# Side-chain swaps in an antibody Fv designed against thioredoxin

Target, thioredoxin from Bacteroidota: MAEFQNILQSGKLVLVDFSAEWCGPCKMMAPVLKEVKERLGDAVTILKVDVDRNPAAARAYEVQGVPTLVLIRSGKTLWRQSGAMPAHQLMQIIQQHS

Starting Fv: VH: QVQLVQSGAEVKKPGASVKVSCKASGYTFTRYALHWVRQAPGQGLEWMGNITPYKGDTNYAEKFKNRVTMTRDTSISTAYMELSRLRSDDTAVYYCAREDYYIALAYWGQGTLVTVSS VL: DIVMTQSPLSLPVTPGEPASISCRSSQNLFAEFNVDLLEWYLQKPGQSPQLLIYKASNRASGVPDRFSGSGSGTDFTLKISRVEAEDVGVYYCFQSSDYPYTFGQGTKVEIK

Backbone model:
Amino acid sequence: MAEFQNILQSGKLVLVDFSAEWCGPCKMMAPVLKEVKERLGDAVTILKVDVDRNPAAARAYEVQGVPTLVLIRSGKTLWRQSGAMPAHQLMQIIQQHS
Amino acid sequence: QVQLVQSGAEVKKPGASVKVSCKASGYTFTRYALHWVRQAPGQGLEWMGNITPYKGDTNYAEKFKNRVTMTRDTSISTAYMELSRLRSDDTAVYYCAREDYYIALAYWGQGTLVTVSS
Amino acid sequence: DIVMTQSPLSLPVTPGEPASISCRSSQNLFAEFNVDLLEWYLQKPGQSPQLLIYKASNRASGVPDRFSGSGSGTDFTLKISRVEAEDVGVYYCFQSSDYPYTFGQGTKVEIK
């Protein structure tokens, strides 16, 4: 978790994907995030957080369901949304906050 | 409605083991961690560990790590806590409690008294 | 291990008067996530514990507004603005920030 805070405080744009192994829609996000990373490269850092293995992080970010996507820069939440979404829409959101 | 119903009181001799059950209802059993907490007579609450029922992963307090085993049977929505090599100071009420959103111990079972005596 | 220290351990009260319970953490609970993962529980005589407060200051559903939590980091307080007879029992603070999770020693509130 010290590594988690270091990443969030780095000044880079960070997209956090809160997920769980029992979550069917979370599996649909894997190809979405891959496409986002391929197209945006170093413009965004993508971090996957399993809520069962990281319960304190899930409690801290008030994760009520999975998937939950949170966009962060310098420790500040810029945007969040529960539920899966397509890569095109997610890339637009990331670029709006770049 | 979330309910946690625990097995009945037990009397054990030193050196024995005890296995306490916690049957869950009113929610999807595999989606929430279950914690075990004990309370010796006249004493405070003590966290023992938890289990995440989907894969059965556990976290134990160091004090209990070598004597406790937490398991579950997802087919009957039931968690178990087994404590071995019992001593008289293991006499306590044992609680299961379910995690929720922002809350570690949101829903509690009724408790199970385990008495360890010669 | 994070040690949670409560004071007082015994708190006799007169109904209608305020009560205040202190909880101190051996480590800063705010530092890891900028959120205090601190909870308060009440155990009434003969009952299982019940949640009162989560994240240091948020009242759980159904908890009367005479209960309030405050503090951050290492120092936390539970206040009861006017104690009622049904408020007797043992109050525990609890941290869920880092394993192992730990309780305070408890504060027994009773009518004097």

The site centres on the target helix running from Pro55 to Tyr61, where Arg59 projects beside a nonpolar surface formed by Ala56, Ala57 and Ala60, together with Met1 and Phe4. Loops carrying Glu21, Trp22, Arg53, Glu62 and Gln64 border this surface.

Antibody residues are marked HC (heavy chain) or LC (light chain), and unmarked residues belong to the target. Numbering is sequential along each chain and follows no antibody scheme. All structures and outcomes here are computed predictions, so real binding may differ. Each step is compared with the reference, the best design up to that point.

## 1. HC R31H

This swap in CDR-H1 leaves predicted affinity about the same. Histidine rests against Trp22 as arginine does, which suggests that the contact needs neither a long side chain nor a full positive charge. The starting Fv remains the reference.

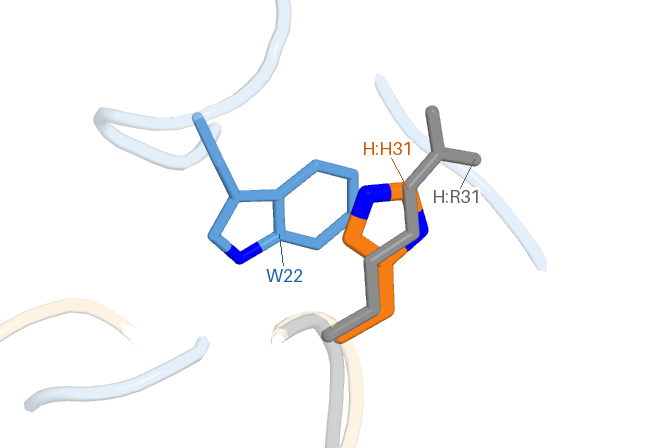
HC R31H beside Trp22, with the old side chain in gray, the new one in orange and the target in blue. Throughout, dashed lines are the polar contacts of just the one model drawn; some don't hold up in repeat predictions, and the text doesn't count them.

## 2. HC T30I and LC F30E/E32I

Together, these swaps in CDR-H1 and CDR-L1 are expected neither to help nor to hurt. HC Ile30 lies against Trp22, which threonine only grazes, and HC Tyr101 gains a hydrogen bond to the Gln64 backbone. However, LC Ile32 gives up the glutamate's contact with Met1 and merely brushes Gln5. LC position 30 has no lasting contact with either side chain. Gains and losses may cancel, and the swaps are dropped.

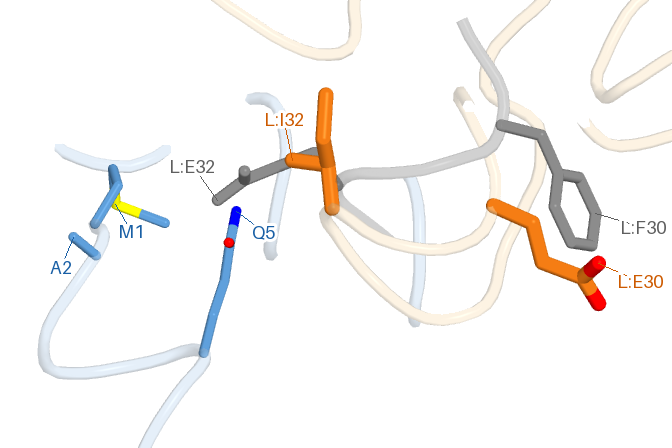
LC F30E/E32I with target Met1, Ala2 and Gln5.

## 3. HC K55E

Reversing this CDR-H2 charge makes little difference to predicted binding. Lysine forms a salt bridge with Glu21 but sits near the positive Arg53, whereas glutamate avoids that repulsion and meets a like charge in Glu21. Neither charge seems ideal for this mixed patch, and lysine stays.

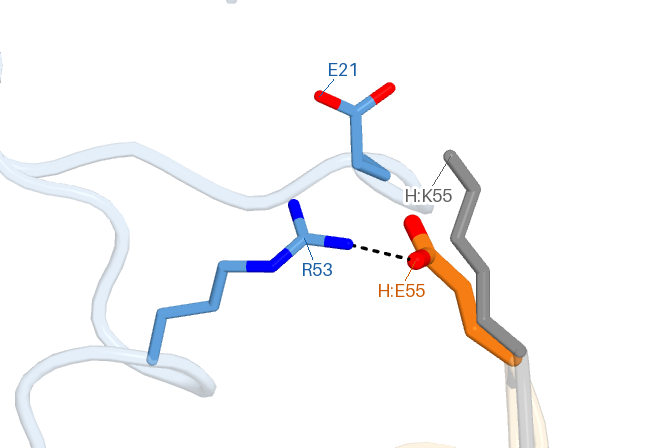
HC K55E with target Glu21 and Arg53.

## 4. HC Y54L/Y102K

With this pair, the Fv is predicted to bind better. In CDR-H2, HC Leu54 keeps the tyrosine's contact with Trp22 but not with Glu21. In CDR-H3, HC Lys102 stays against Glu62 and leaves Gln64. HC Arg31 moves from Trp22 to hydrogen-bond with the Gln64 backbone, HC Tyr101 reaches Glu62, and the LC Phe33 backbone bonds to Tyr61, while HC Lys55 loses its packing against Glu21.

A positive side chain plausibly suits the acidic Glu62, although neither swap is tested alone. Both enter the reference.

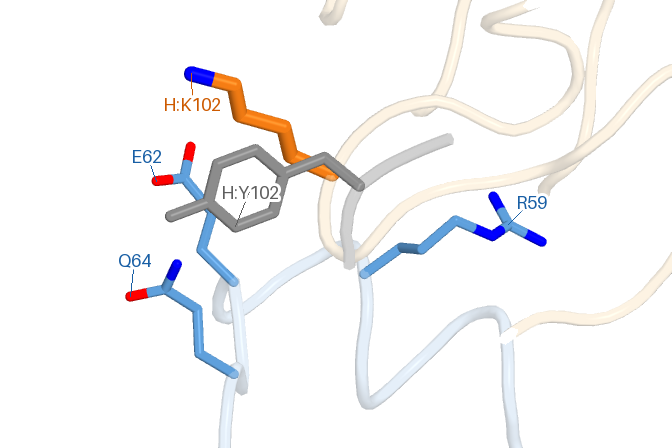
HC Y102K with target Arg59, Glu62 and Gln64.

## 5. LC E32I

Predicted affinity holds steady when this swap is made alone. Glutamate skims Met1, Phe4, Gln5 and Leu8, and isoleucine only skims Gln5 and Leu8, so the added nonpolar surface probably remains largely unburied. HC Tyr101 gains contact with Val63 and the LC Ala31 backbone bonds to Gln5, without evident benefit. The reference is unchanged.

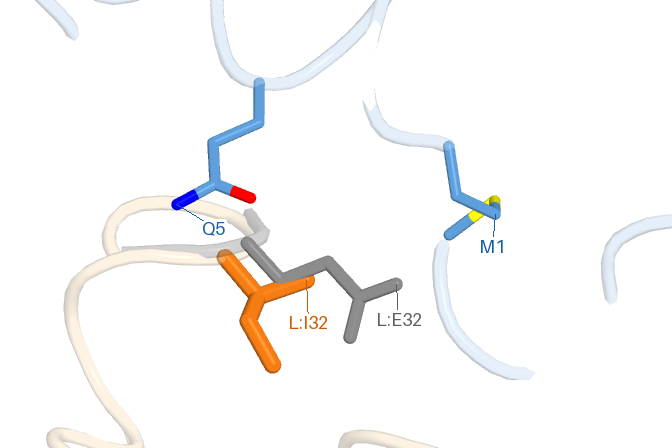
LC E32I with target Met1 and Gln5.

## 6. HC D100Y

Predicted affinity decreases sharply with this CDR-H3 swap. Aspartate has only a marginal contact with Arg59, and tyrosine an equally faint one with Gln64. Elsewhere, packing is gained at Trp22, Val63 and Arg59, but hydrogen bonds are lost from HC Arg31 to Gln64, LC Phe33 to Tyr61 and LC Lys55 to Arg59. The effect appears indirect, perhaps because the bulky ring or the missing charge changes how the loop sits. Aspartate is retained.

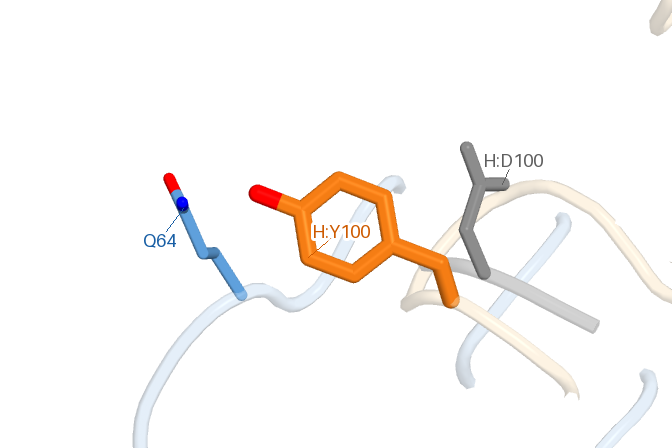
HC D100Y with target Gln64.

## 7. HC A33L

Enlarging this CDR-H1 side chain is expected to help. Alanine makes no consistent contact, whereas leucine reaches Asp52 and Pro55 at the start of the central helix. Neighbouring contacts also form: HC Thr52 with Asp52, HC Leu54 with Glu21, and HC Arg31 with Trp22. This closer fit apparently outweighs the loss of hydrogen bonds to Gln64 and Tyr61 and of the contact between LC Lys55 and Ala60. The variant becomes the reference.

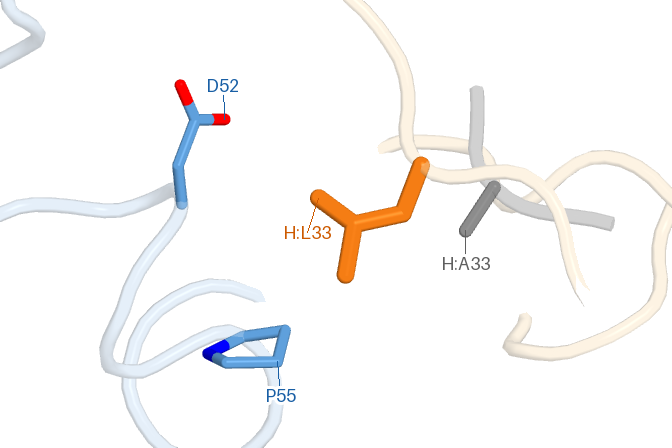
HC A33L with target Asp52 and Pro55.

## 8. HC T30I/Y101T

This variant is predicted to bind about as well as the reference. HC Ile30 again firms up a light contact with Trp22. HC Thr101 keeps the tyrosine's contacts with Glu62 and Gln64 but falls short of Val63. Glu62 gains a salt bridge with HC Lys102 and loses packing with LC Lys55. An aromatic ring therefore seems dispensable at HC position 101 in this combination. Neither swap is kept.

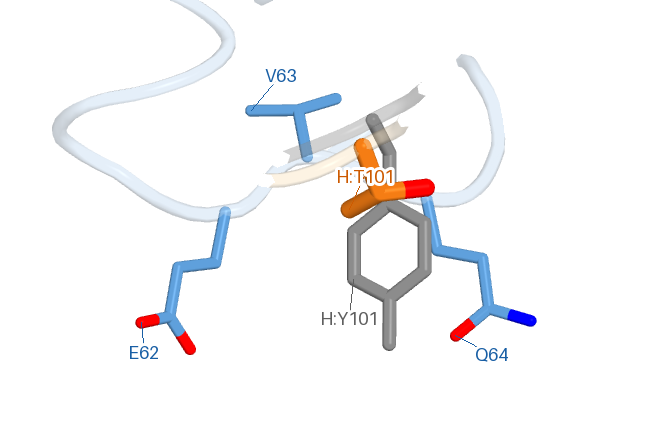
HC Y101T with target Glu62, Val63 and Gln64.

## 9. HC L33N and LC L37W

These swaps are expected to hurt severely. In the reference, HC Leu33 covers Asp52 and Pro55, and LC Leu37 in CDR-L1 sits against Ala56 and Ala60. The variant cannot be placed reliably on the target, so its contacts are unknown. Tryptophan may be too large to fit against the helix, and asparagine may suit the proline surface poorly, but their effects cannot be separated. Both leucines stay.

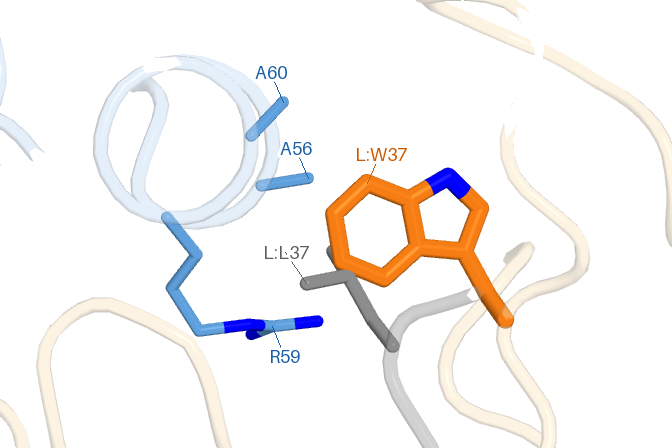
LC L37W with target Ala56, Arg59 and Ala60.

## 10. HC K55I and LC L37R

The Fv carrying this pair is predicted to bind far worse, and its position on the target is uncertain. Isoleucine cannot reproduce the salt bridge from HC Lys55 to Glu21, although losing that bridge is tolerated in step 3. Suspicion thus leans toward LC Arg37, which would put a long, charged side chain against the methyl groups of Ala56 and Ala60. The reference stands.

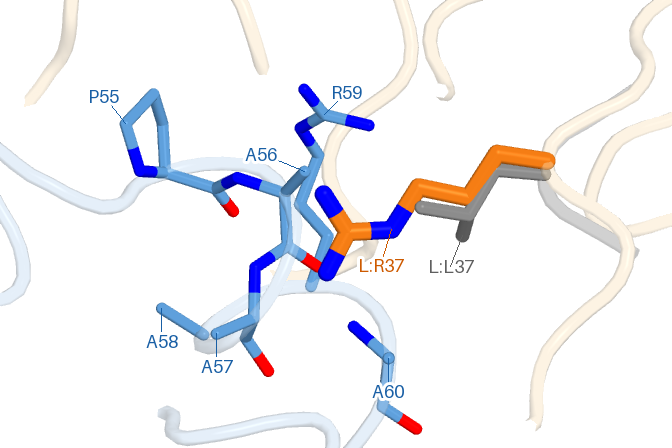
LC L37R, superimposed on the reference pose, with target Pro55 through Ala60.

## 11. HC I103M and LC L37I/S96T

These chemically conservative swaps bring a large decrease in predicted affinity. HC Met103 in CDR-H3 grazes Arg59 as isoleucine does, and LC Thr96 in CDR-L3 preserves the serine's hydrogen bonds to it. LC Ile37 keeps Ala56 but loses Ala60. Arg59 also loses its packing with HC Glu99 and the hydrogen bond from LC Lys55 to its backbone.

Isoleucine and threonine branch close to the backbone, which may disturb a tight fit around the helix, but no single swap can be blamed. None is carried forward.

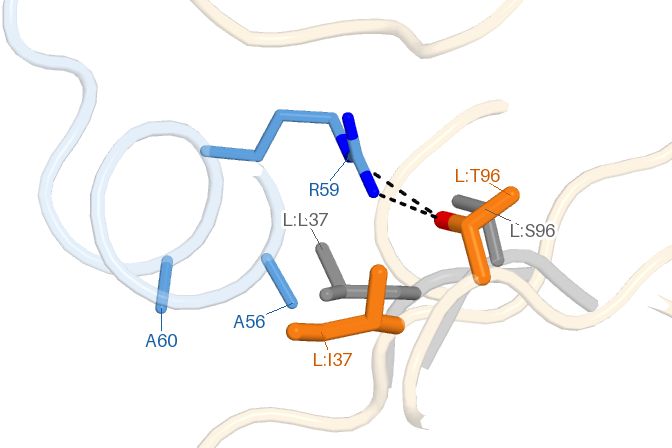
LC L37I/S96T with target Ala56, Arg59 and Ala60.

## 12. HC R31H and LC E32I/S97L

Predicted affinity increases with this combination. Where LC Glu32 hydrogen-bonds to Met1 and Gln5, LC Ile32 nestles against Met1, Phe4 and Gln5, and its backbone bonds to Gln9. LC Phe33 extends to Leu8, and LC Asn34 hydrogen-bonds to Gln9 and the Gly75 backbone. HC His31 keeps the Trp22 contact, while LC Leu97 in CDR-L3 stays peripheral, brushing Met1 as well as Ala56.

Closer engagement of CDR-L1 with the target's N-terminal helix is a likely explanation. HC R31H and LC E32I are each neutral alone in earlier references, so the gain may depend on LC S97L, the combination or the changed background. All three join the reference.

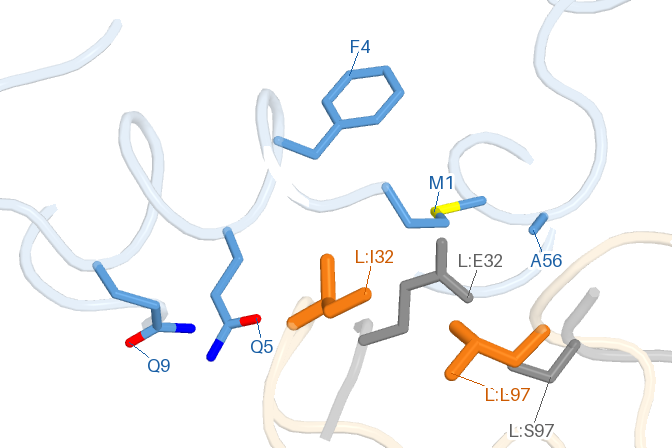
LC E32I/S97L with target Met1, Phe4, Gln5, Gln9 and Ala56.

## 13. HC L33G/Y101F

No clear change in binding is predicted for this pair. HC Phe101 lies along Glu62, Val63 and Gln64 just as tyrosine does, so those contacts need no hydroxyl. HC Gly33 gives up Asp52 and Pro55, and HC Glu99 loses packing against Arg59. Given step 7, the contacts do not explain this tolerance: phenylalanine may compensate, or leucine may matter less in this background. The reference is kept.

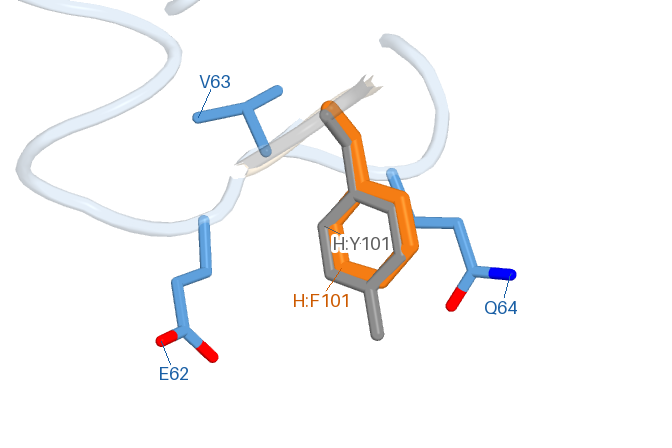
HC Y101F with target Glu62, Val63 and Gln64.

## 14. HC K55R

Arginine in place of lysine leaves predicted affinity essentially level. It maintains the packing and salt bridge with Glu21 but brings its charge close to Arg53. As in step 3, the opposing target charges may limit what any charged residue offers here. The swap is not adopted.

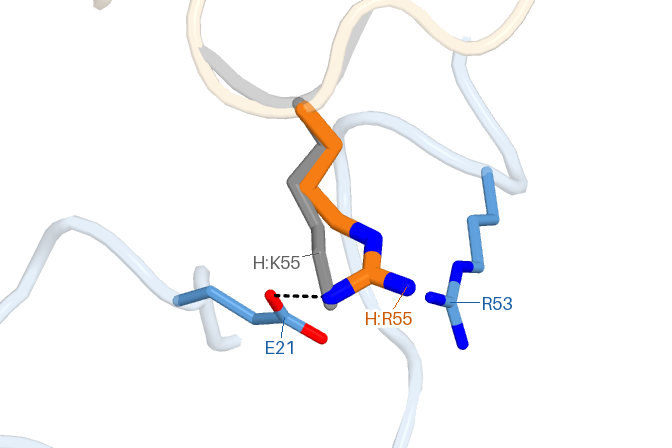
HC K55R with target Glu21 and Arg53.

## 15. LC I32Y/K55Y/Y99F

This variant is predicted to bind worse. LC Tyr32 retains the isoleucine's packing and spreads onto Ala56, Ala57, Ala60 and Tyr61, with its backbone bond switching from Gln9 to Tyr61. LC Phe33 shifts from Met1 and Phe4 toward Gln9 and Gly75. In CDR-L2, LC Tyr55 still meets Arg59 and Glu62 but cannot form the lysine's salt bridge. LC position 99 stays at the fringe of Pro55, and HC Ala104 loses contact with Arg59.

Competition between neighbouring rings, the lost charge pair or both could account for the decline. The swaps are discarded.

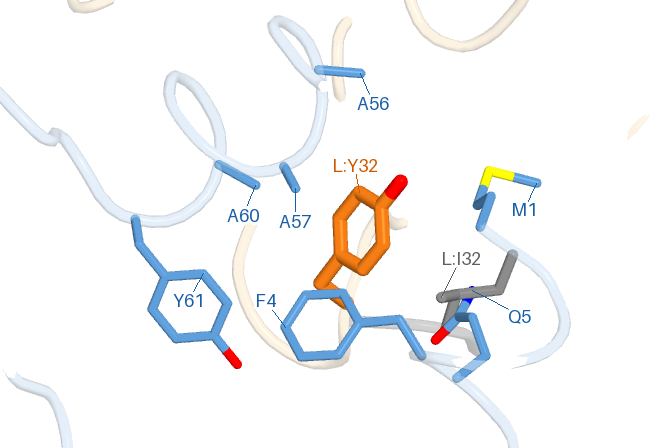
LC I32Y with target Met1, Phe4, Gln5, Ala56, Ala57, Ala60 and Tyr61.

## Final design and site preferences

The best design is the reference from step 12, carrying HC R31H/A33L/Y54L/Y102K and LC E32I/S97L. It is predicted to bind far better than the starting Fv, and its interface is modelled with confidence.

Final Fv: VH: QVQLVQSGAEVKKPGASVKVSCKASGYTFTHYLLHWVRQAPGQGLEWMGNITPLKGDTNYAEKFKNRVTMTRDTSISTAYMELSRLRSDDTAVYYCAREDYKIALAYWGQGTLVTVSS VL: DIVMTQSPLSLPVTPGEPASISCRSSQNLFAIFNVDLLEWYLQKPGQSPQLLIYKASNRASGVPDRFSGSGSGTDFTLKISRVEAEDVGVYYCFQSLDYPYTFGQGTKVEIK

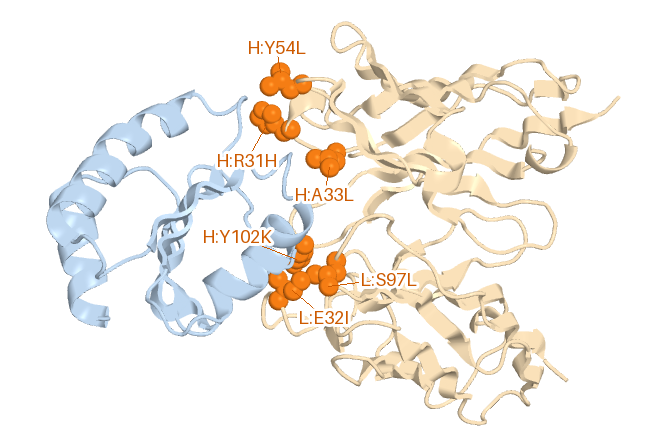
The final complex, with thioredoxin in pale blue, the Fv in pale orange and side chains that differ from the start as orange spheres.

The predictions favor a binder that surrounds Arg59 with polar partners: a carboxylate at HC Glu99 and hydrogen-bonding groups at LC Ser96 and LC Tyr101. Beside these, they favor a nonpolar CDR-L1 face, with LC Ile32 and LC Phe33 against Met1 and Phe4, and LC Phe33, LC Val35 and LC Leu37 over the helix alanines. LC Asn34 adds hydrogen bonds at the rim.

Around this core, the preferred design offers positive charge to Glu62 through LC Lys55 and HC Lys102. It also places HC Leu54 against Trp22 and HC Leu33 against Pro55, although the latter is not always required. HC positions 30, 31, 55 and 101 accept some variation.

The predictions argue against tyrosine at HC position 100, despite its slight contact, and against adding a ring at LC position 32 while removing the charge at LC position 55. LC Leu37 is best left alone: every variant replacing it, whether with a bulky, charged or β-branched residue, is predicted to bind far worse, though each also carries other swaps.